Client: A methionine on a target helix sits among hydrophobic side chains from my nanobody's CDR1 and CDR3 loops. The target is the UPF0342 protein Plano_0846, from Bacilli.

Target sequence: MTVNIYDDINKLESTFRSTDEFKKLEEAVAQVTADQEANELFKTFRDLQITLQQKQTQGEEITEEEMMNAQSTAQEAQQNEKILAMLEAEMGLSQMIEEVNRVLIKPVQSLYESM

Starting nanobody: QVQLVESGGGVVQPGRSLRLSCAASGFDSGNVEIGWYRQAPGKQRELVASIRISDGSTNYADSVKGRFTISRDNSKNTMYLQMNSLKPEDTAVYYCAKILGLIIFNIWYWGQGTQVTVSS

Structure prediction before any mutation:
Amino acid sequence: MTVNIYDDINKLESTFRSTDEFKKLEEAVAQVTADQEANELFKTFRDLQITLQQKQTQGEEITEEEMMNAQSTAQEAQQNEKILAMLEAEMGLSQMIEEVNRVLIKPVQSLYESM
Amino acid sequence: QVQLVESGGGVVQPGRSLRLSCAASGFDSGNVEIGWYRQAPGKQRELVASIRISDGSTNYADSVKGRFTISRDNSKNTMYLQMNSLKPEDTAVYYCAKILGLIIFNIWYWGQGTQVTVSS
């Protein structure tokens, strides 16, 4: 007989989607998507950041031009108020996700601490 | 507009010390890690030292352990790299970095770099 946590996980997802934090991100994403200039800039910014992270992880060379393009695009993205609002909303939601992770890890840590 | 500016590089003899500084400005929410990276000609950019923001723990490349120390002064929004017992193999451009954590990907901000040359 196994305990099924997936009903609780599904309820947590539903609650998460209902939070003010998630709705704030949802609205911010809609604002960027509706603005063609912001949407294209964000996609370029995101793709550059992902590419750099992959190269860093895989030990591939990142050229000076690639670094300069990524820095320039990140600065431009930060100056776009819709993109900035989206990034800020996502950071707030990320903290909630980290808290969920800490709650789940704590009982395992407690078992080892009692040894 | 996150900006990182390195300083303190230069030309020094083997065995000497240098202290690099990285002044940071701009947006700081979501910062999860700060650190120093270096890149020598023809080589990949490599981690030298980092600080995890959440608990202050540090990580060092094996090649610099015991010789380099990373630190920060939050009141000045400045990060430092103390480099002792410098060797010719430490010759590189040194970059400070700030990492902001998002859900799907991280945002990496880099400085312009400062040259460190160790030669006799």
């Amino acid at each position: 007989m196994t305990v099924n946590i997936y009903d609780d996980i599904n309820k947590l997802e539903s609650t998460f989607r209902s939070t003010d934090e998630f709705k704030k991100l949802e609205e911010a994403v809609a604002q960027v998507t509706a603005d063609q200039e912001a949407n294209e800039l964000f996609k370029t910014f995101r793709d550059l950041q992902i590419t750099l992270q992959q190269k860093q992880t895989q030990g591939e060379e990142i050229t000076e031009e690639e670094m300069m393009n990524a820095q320039s695009t990140a600065q431009e993205a930060q100056q776009n108020e819709k993109i900035l609002a989206m990034l800020e909303a996502e950071m707030g939601l990320s903290q909630m996700i980290e808290e969920v992770n800490r709650v789940l890890i704590k009982p395992v840590q407690s078992l080892y601490e009692s040894m | 507009q996150v900006q990182l500016v390195e300083s303190g590089g230069g030309v020094v003899q083997p065995g000497r010390s240098l202290r690099l500084s990285c002044a940071a400005s701009g947006f700081d929410s979501g910062n999860v890690e700060i650190g120093w990276y270096r890149q020598a000609p023809g080589k990949q950019r490599e981690l030298v030292a980092s600080i995890r923001i959440s608990d202050g723990s540090t990580n060092y490349a094996d090649s610099v352990k015991g010789r380099f120390t990373i630190s920060r002064d939050n009141s000045k929004n400045t990060m430092y790299l103390q480099m002792n017992s410098l060797k010719p193999e430490d010759t590189a451009v040194y970059y400070c970095a700030k990492i902001l954590g998002l859900i799907i990907f991280n945002i990496w901000y880099w400085g312009q770099g400062t040259q460190v040359t160790v030669s006799s």

Consultant: That is target Met91, met by binder Phe27, Leu100 and Leu102, numbering sequentially along each chain. All structures and binding outcomes here are computed predictions, not measurements. Each mutant carries substitutions in the binder and is compared with the reference, the best design so far.

Client: Would the L100F, F105R mutant outcompete the starting design?

Consultant: No, it is predicted to lose. Originally, Leu100 touches target Met91, and Phe105 lies against target Phe42, Arg46, Gln49 and Ile50. The mutant cannot be placed reliably, so contacts cannot tell us which CDR3 substitution is responsible.

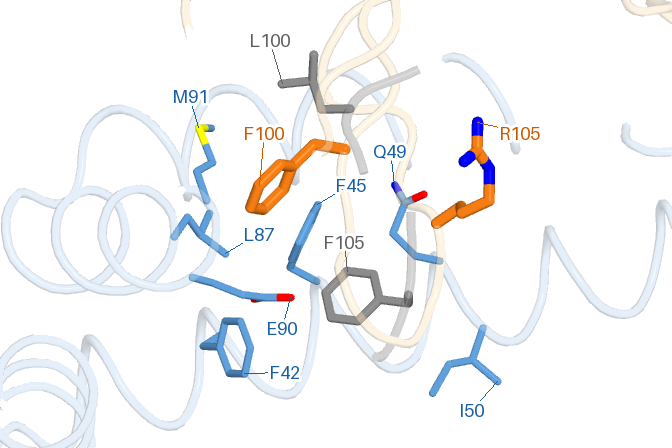
F105R and L100F near target Phe42, Gln49 and Met91, with old side chains gray, new ones orange and target residues blue. Each close-up shows one of several predicted models, with close polar atoms joined by dashes; only those that persist from model to model count as bonds in the text.

Client: What do S29F and I103V do to affinity?

Consultant: They leave predicted affinity about the same, and the reference stays. In CDR1, Phe29 rests on target Met91, which serine only grazes. In CDR3, Val103 keeps target Leu93, Ser94 and Ile97 but loses Glu90, while binder Gly101 gains a backbone hydrogen bond to Ser94. These changes may cancel.

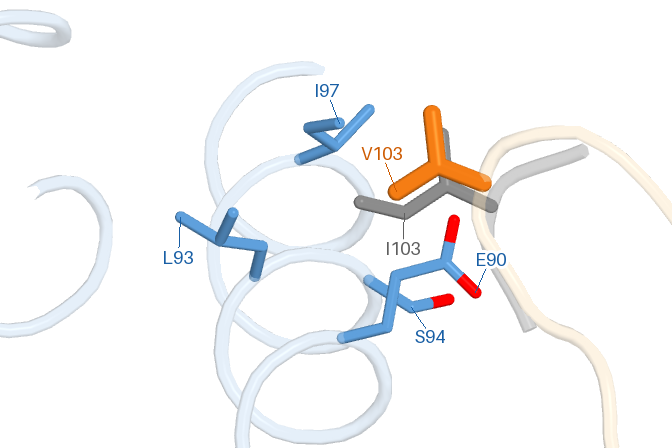
I103V beside target Glu90, Leu93, Ser94 and Ile97.

Client: Is binding gained or reduced with F105R and Y109F?

Consultant: Gained, in the model, and this becomes the reference. Arg105 trades phenylalanine's packing for a salt bridge to target Glu90, while Phe109 keeps tyrosine's place on target Ala74 and Gln78. Binder Phe27, Asn31 and Gly101 also pick up target Leu87, Glu98 and Ser94, respectively. Since F105R also appears in a losing mutant, its partner substitution seems to matter.

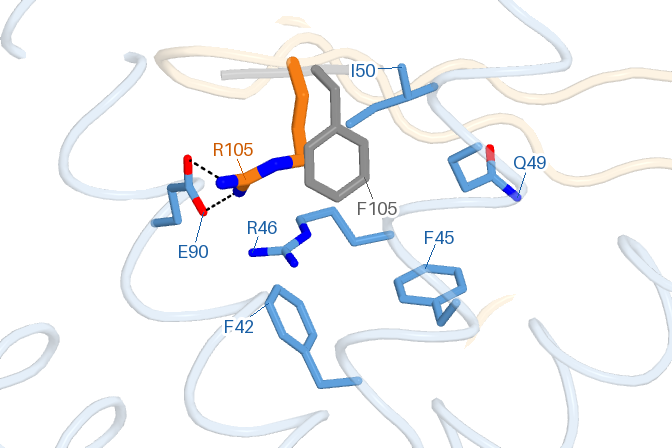
F105R among target Phe42, Arg46, Gln49 and Glu90.

Client: Up, down, or flat: binding after L102Y and I107T?

Consultant: Far down, by prediction. In the reference, Leu102 lies on target Glu90 and Met91, and Ile107 on target Phe45 and Gln49. The mutant has no dependable placement; added polarity may suit these contacts poorly.

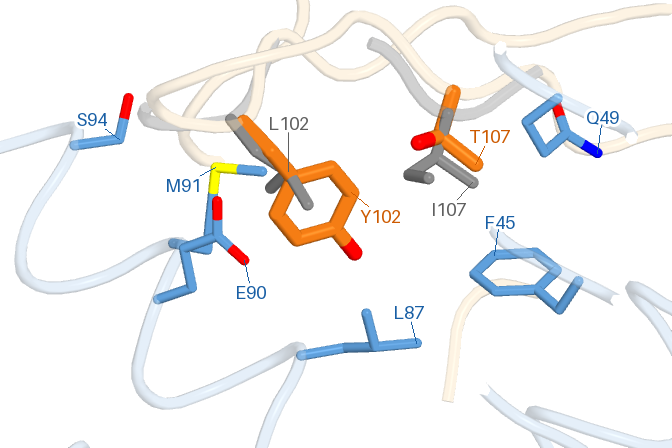
L102Y and I107T near target Phe45, Gln49, Glu90 and Met91.

Client: Does binding survive N31R and R105W intact?

Consultant: Yes, and it is predicted to improve, so both carry forward. Asn31's hydrogen bond to target Glu98 becomes a salt bridge with packing from Arg31. Trp105 gives up the bridge to target Glu90 but covers Phe42, Phe45, Arg46 and Gln49, a partly aromatic patch that plausibly suits a broad ring. Binder Ile107 also regains target Leu87. Either substitution could drive the gain.

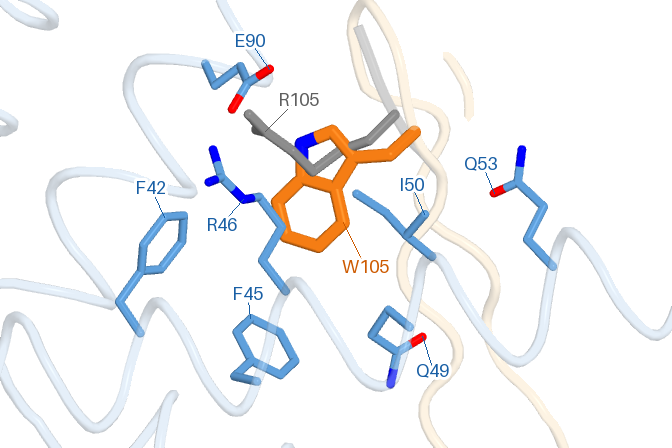
R105W among target Phe42, Phe45, Arg46, Gln49 and Glu90.

Client: Would the G30K, I107T mutant outcompete this reference?

Consultant: No, it is expected to lose badly. Lys30, like glycine, only brushes target Gln95. Thr107 keeps target Phe45 but exchanges Leu87 for Gln49, and binder Arg31 shifts its packing from target Glu98 to Gln95. I107T recurs in large losses, suggesting that this position needs a hydrophobic side chain.

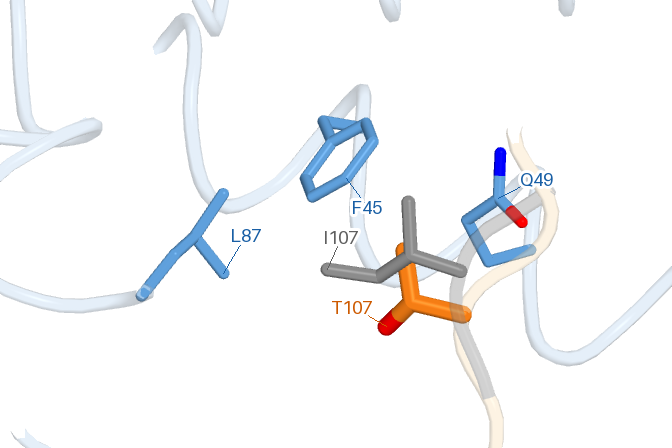
I107T beside target Phe45, Gln49 and Leu87.

Client: What happens to affinity with S29L and I103V?

Consultant: Predicted affinity falls sharply. Reference Ser29 skims target Met91 and Gln95, and Ile103 sits on target Glu90, Leu93, Ser94 and Ile97. No trustworthy complex emerges, and the contacts don't explain why the similar earlier pair is tolerated.

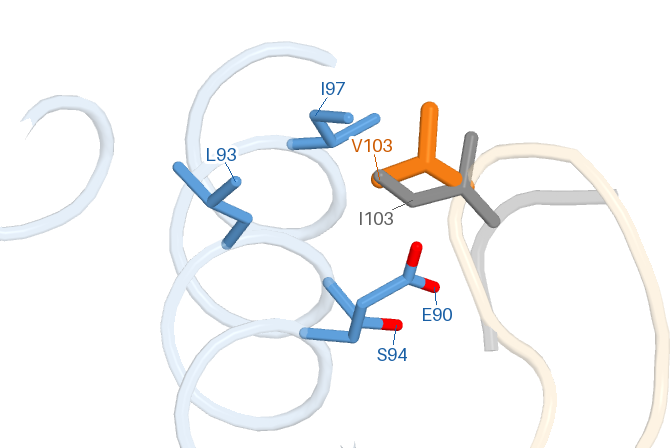
I103V near target Glu90, Leu93, Ser94 and Ile97.

Client: Is binding gained or reduced with F27Y and L102Y?

Consultant: Greatly reduced, the model says. Tyr27 hydrogen-bonds to target Glu88 but loses phenylalanine's contact with Leu84 and Leu87. Tyr102 keeps leucine's partners and adds target Leu87. The hydrogen bond may not repay the lost packing, though either hydroxyl could be costly.

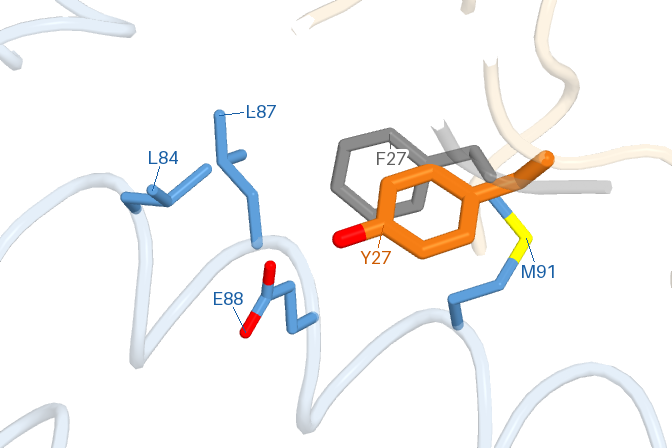
F27Y among target Leu84, Leu87, Glu88 and Met91.

Client: Up, down, or flat after R31Y and L100V?

Consultant: Down, in the prediction. Neutral Tyr31 loses the salt bridge and hardly reaches target Glu98. Val100 still touches target Met91, but binder Gly101 loses its bond to target Ser94. Both losses may contribute.

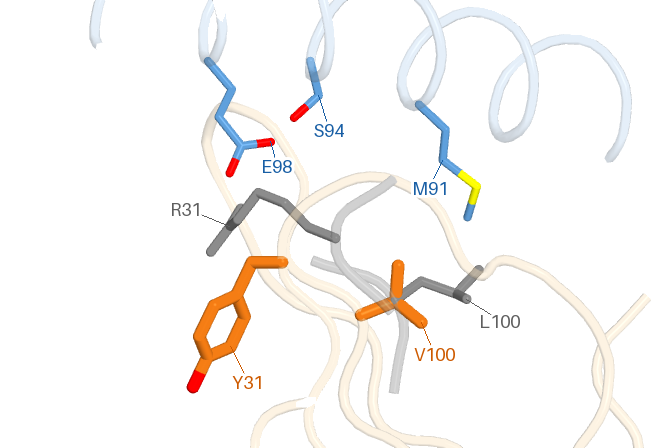
R31Y and L100V near target Met91, Ser94 and Glu98.

Client: Does binding survive S29F and W105G intact?

Consultant: No, modelled binding weakens greatly, with no reliable arrangement. Glycine has nothing to replace tryptophan's ring against target Phe42 and Phe45. That seems the likelier cause, since Ser29 is marginal to the interface, but the substitutions aren't separated.

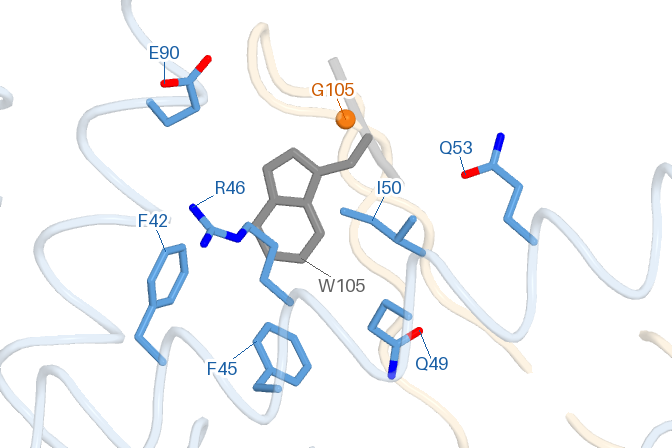
W105G beside target Phe42, Phe45, Arg46 and Gln49.

Client: Would the L100F, F109L mutant outcompete the reference?

Consultant: No, it is predicted to fall far behind. Phe100 keeps target Met91, while Leu109 retains target Gln78 but moves from Ala74 to Phe45. In the binder framework, Gln1 leaves target Gln78, and Arg45 and Tyr95 reach target Gln71. Perhaps the nanobody sits less favorably.

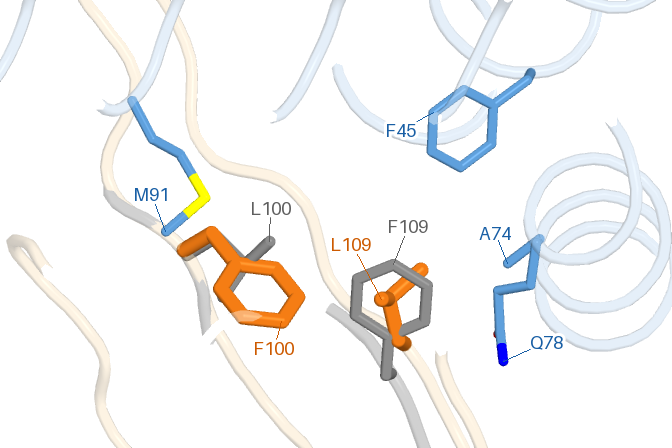
F109L and L100F near target Phe45, Ala74, Gln78 and Met91.

Client: What do L102N and W108S do to affinity?

Consultant: They reduce computed affinity. Asn102 hydrogen-bonds to target Glu90 but loses Met91. Ser108 keeps the backbone bond to target Gln49 and adds a side-chain bond, but loses tryptophan's contact with Gln56. Binder Ile103, Trp105 and Ile107 also shed packing, which the polar bonds apparently cannot replace.

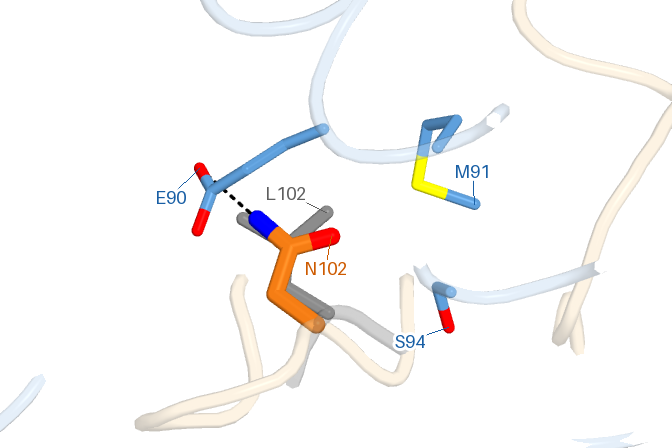
L102N beside target Glu90, Met91 and Ser94.

Client: Is binding gained or reduced with I103S and I107D?

Consultant: Heavily reduced, by prediction, leaving no credible placement. Ile103's partners include target Leu93 and Ile97, and Ile107's are target Phe45 and Leu87. Serine would probably cover less of this oily surface, and burying aspartate's charge is generally expensive.

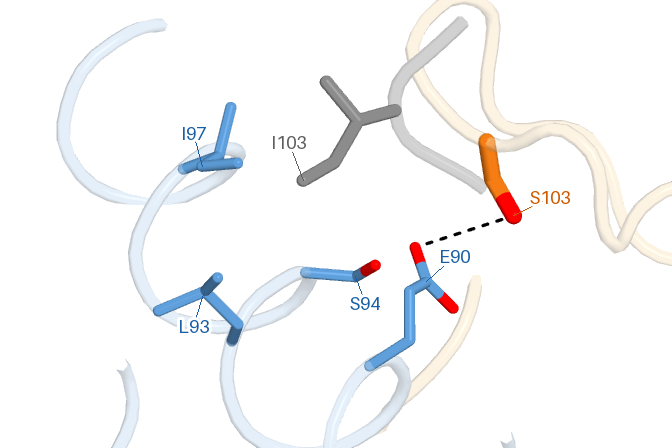
I103S near target Glu90, Leu93, Ser94 and Ile97.

Client: Up, down, or flat after I103G and N106D?

Consultant: Steeply down in the model, and the mutant's position is uncertain. Glycine removes the side chain lying on target Leu93 and Ile97. Aspartate adds charge where Asn106 touches target Gln53 and bonds to it through the backbone. Either could hurt.

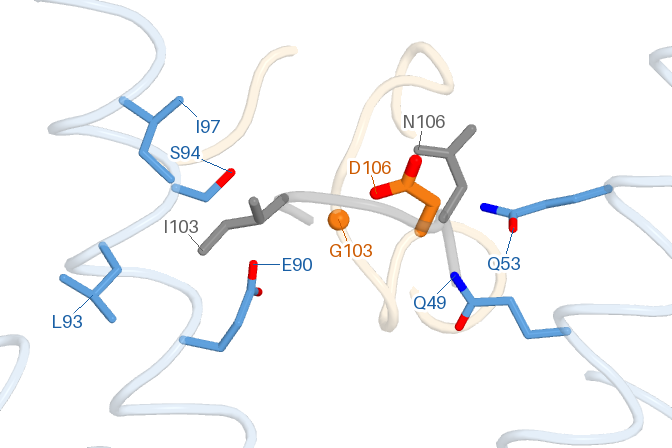
I103G and N106D near target Gln53, Leu93 and Ile97.

Client: Does binding survive G101F and I103V intact?

Consultant: Yes, and predicted binding improves, making this the reference. Phe101 keeps glycine's backbone bond to target Ser94. Val103 retains isoleucine's packing and adds a backbone bond to target Glu90, which binder Trp105 now also hydrogen-bonds. The loop may settle better, but I103V's mixed history prevents crediting valine alone.

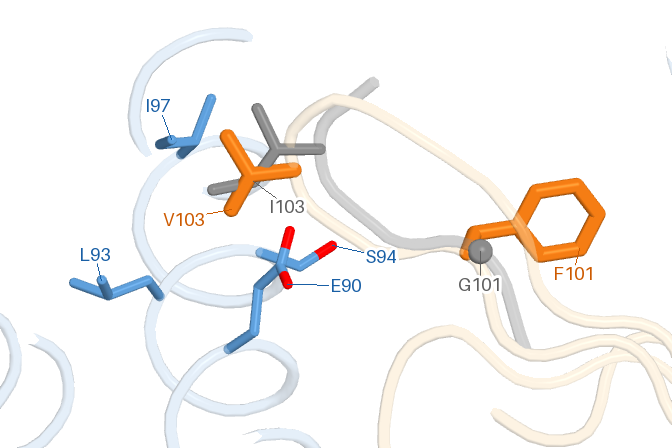
I103V and G101F beside target Glu90, Leu93, Ser94 and Ile97.

Client: Would the F101W, F109V mutant outcompete that reference?

Consultant: No, it is expected to lose. Trp101 preserves the bond to target Ser94, but Val109 loses target Ala74 and Gln78, and binder Gly111 loses its bond to target Gln71. Valine may be too short, despite new contacts from binder Val2 and Asn106.

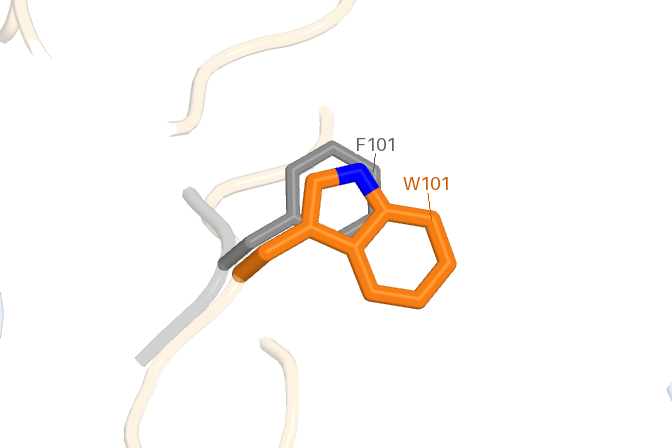
F101W, with no target residue close enough to be drawn.

Client: What do F101R and I104N do to affinity?

Consultant: They leave it roughly alone in the prediction, so the reference stays. Arg101 keeps the backbone bond to target Ser94, and Asn104, like isoleucine, scarcely meets target Glu90. Binder Asn106 gains hydrogen bonding to target Gln53, perhaps offsetting Gly111's lost bond to target Gln71.

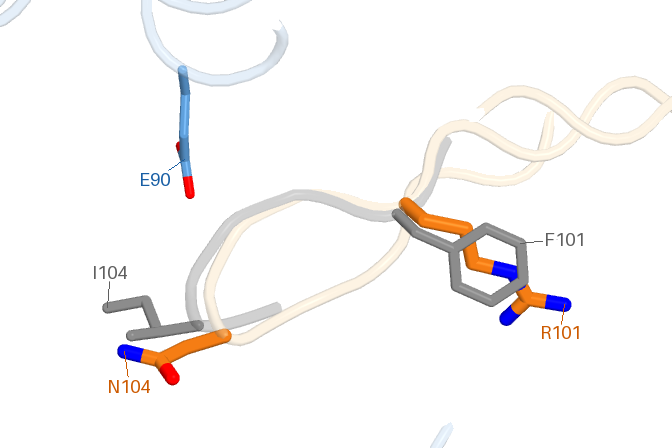
F101R and I104N near target Glu90.

Client: Which design is best overall?

Consultant: The one carrying N31R, G101F, I103V, F105W and Y109F relative to the start. It is predicted to bind far better, with a confidently modelled interface.

Final nanobody: QVQLVESGGGVVQPGRSLRLSCAASGFDSGRVEIGWYRQAPGKQRELVASIRISDGSTNYADSVKGRFTISRDNSKNTMYLQMNSLKPEDTAVYYCAKILFLVIWNIWFWGQGTQVTVSS

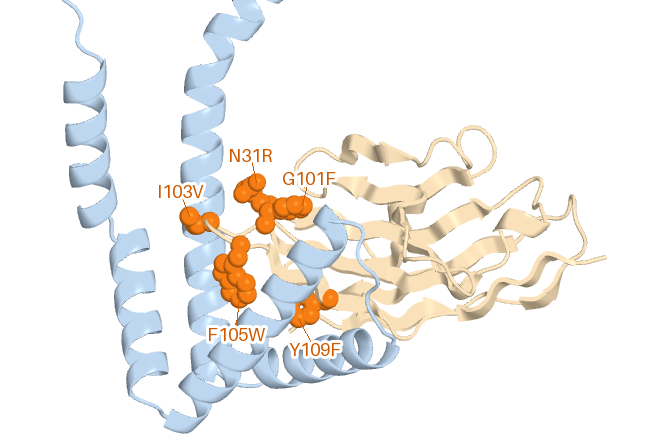
The final complex, target pale blue and binder pale orange, with side chains that differ from the start as orange spheres.

Client: What does this target want from a binder?

Consultant: The predictions favor hydrophobic packing along its helices, though paired substitutions make each preference an inference. They favor aromatic rings at binder Trp105 against target Phe42 and Phe45, binder Phe109 against target Ala74 and Gln78, and binder Phe27 against target Leu84 and Leu87. Aliphatic side chains suit the rest: binder Leu102 on target Met91, Val103 on target Leu93 and Ile97, and Ile107 on target Phe45 and Leu87. Binder Arg31 supplies a positive charge for target Glu98, while position 101 bonds through its backbone and appears tolerant.

The predictions argue against polar replacements at binder positions 27, 102, 103 and 107, glycine at 103 or 105, and removing the ring at 109. Mutants replacing binder Leu100 also fare worse, so leucine is the safer choice there.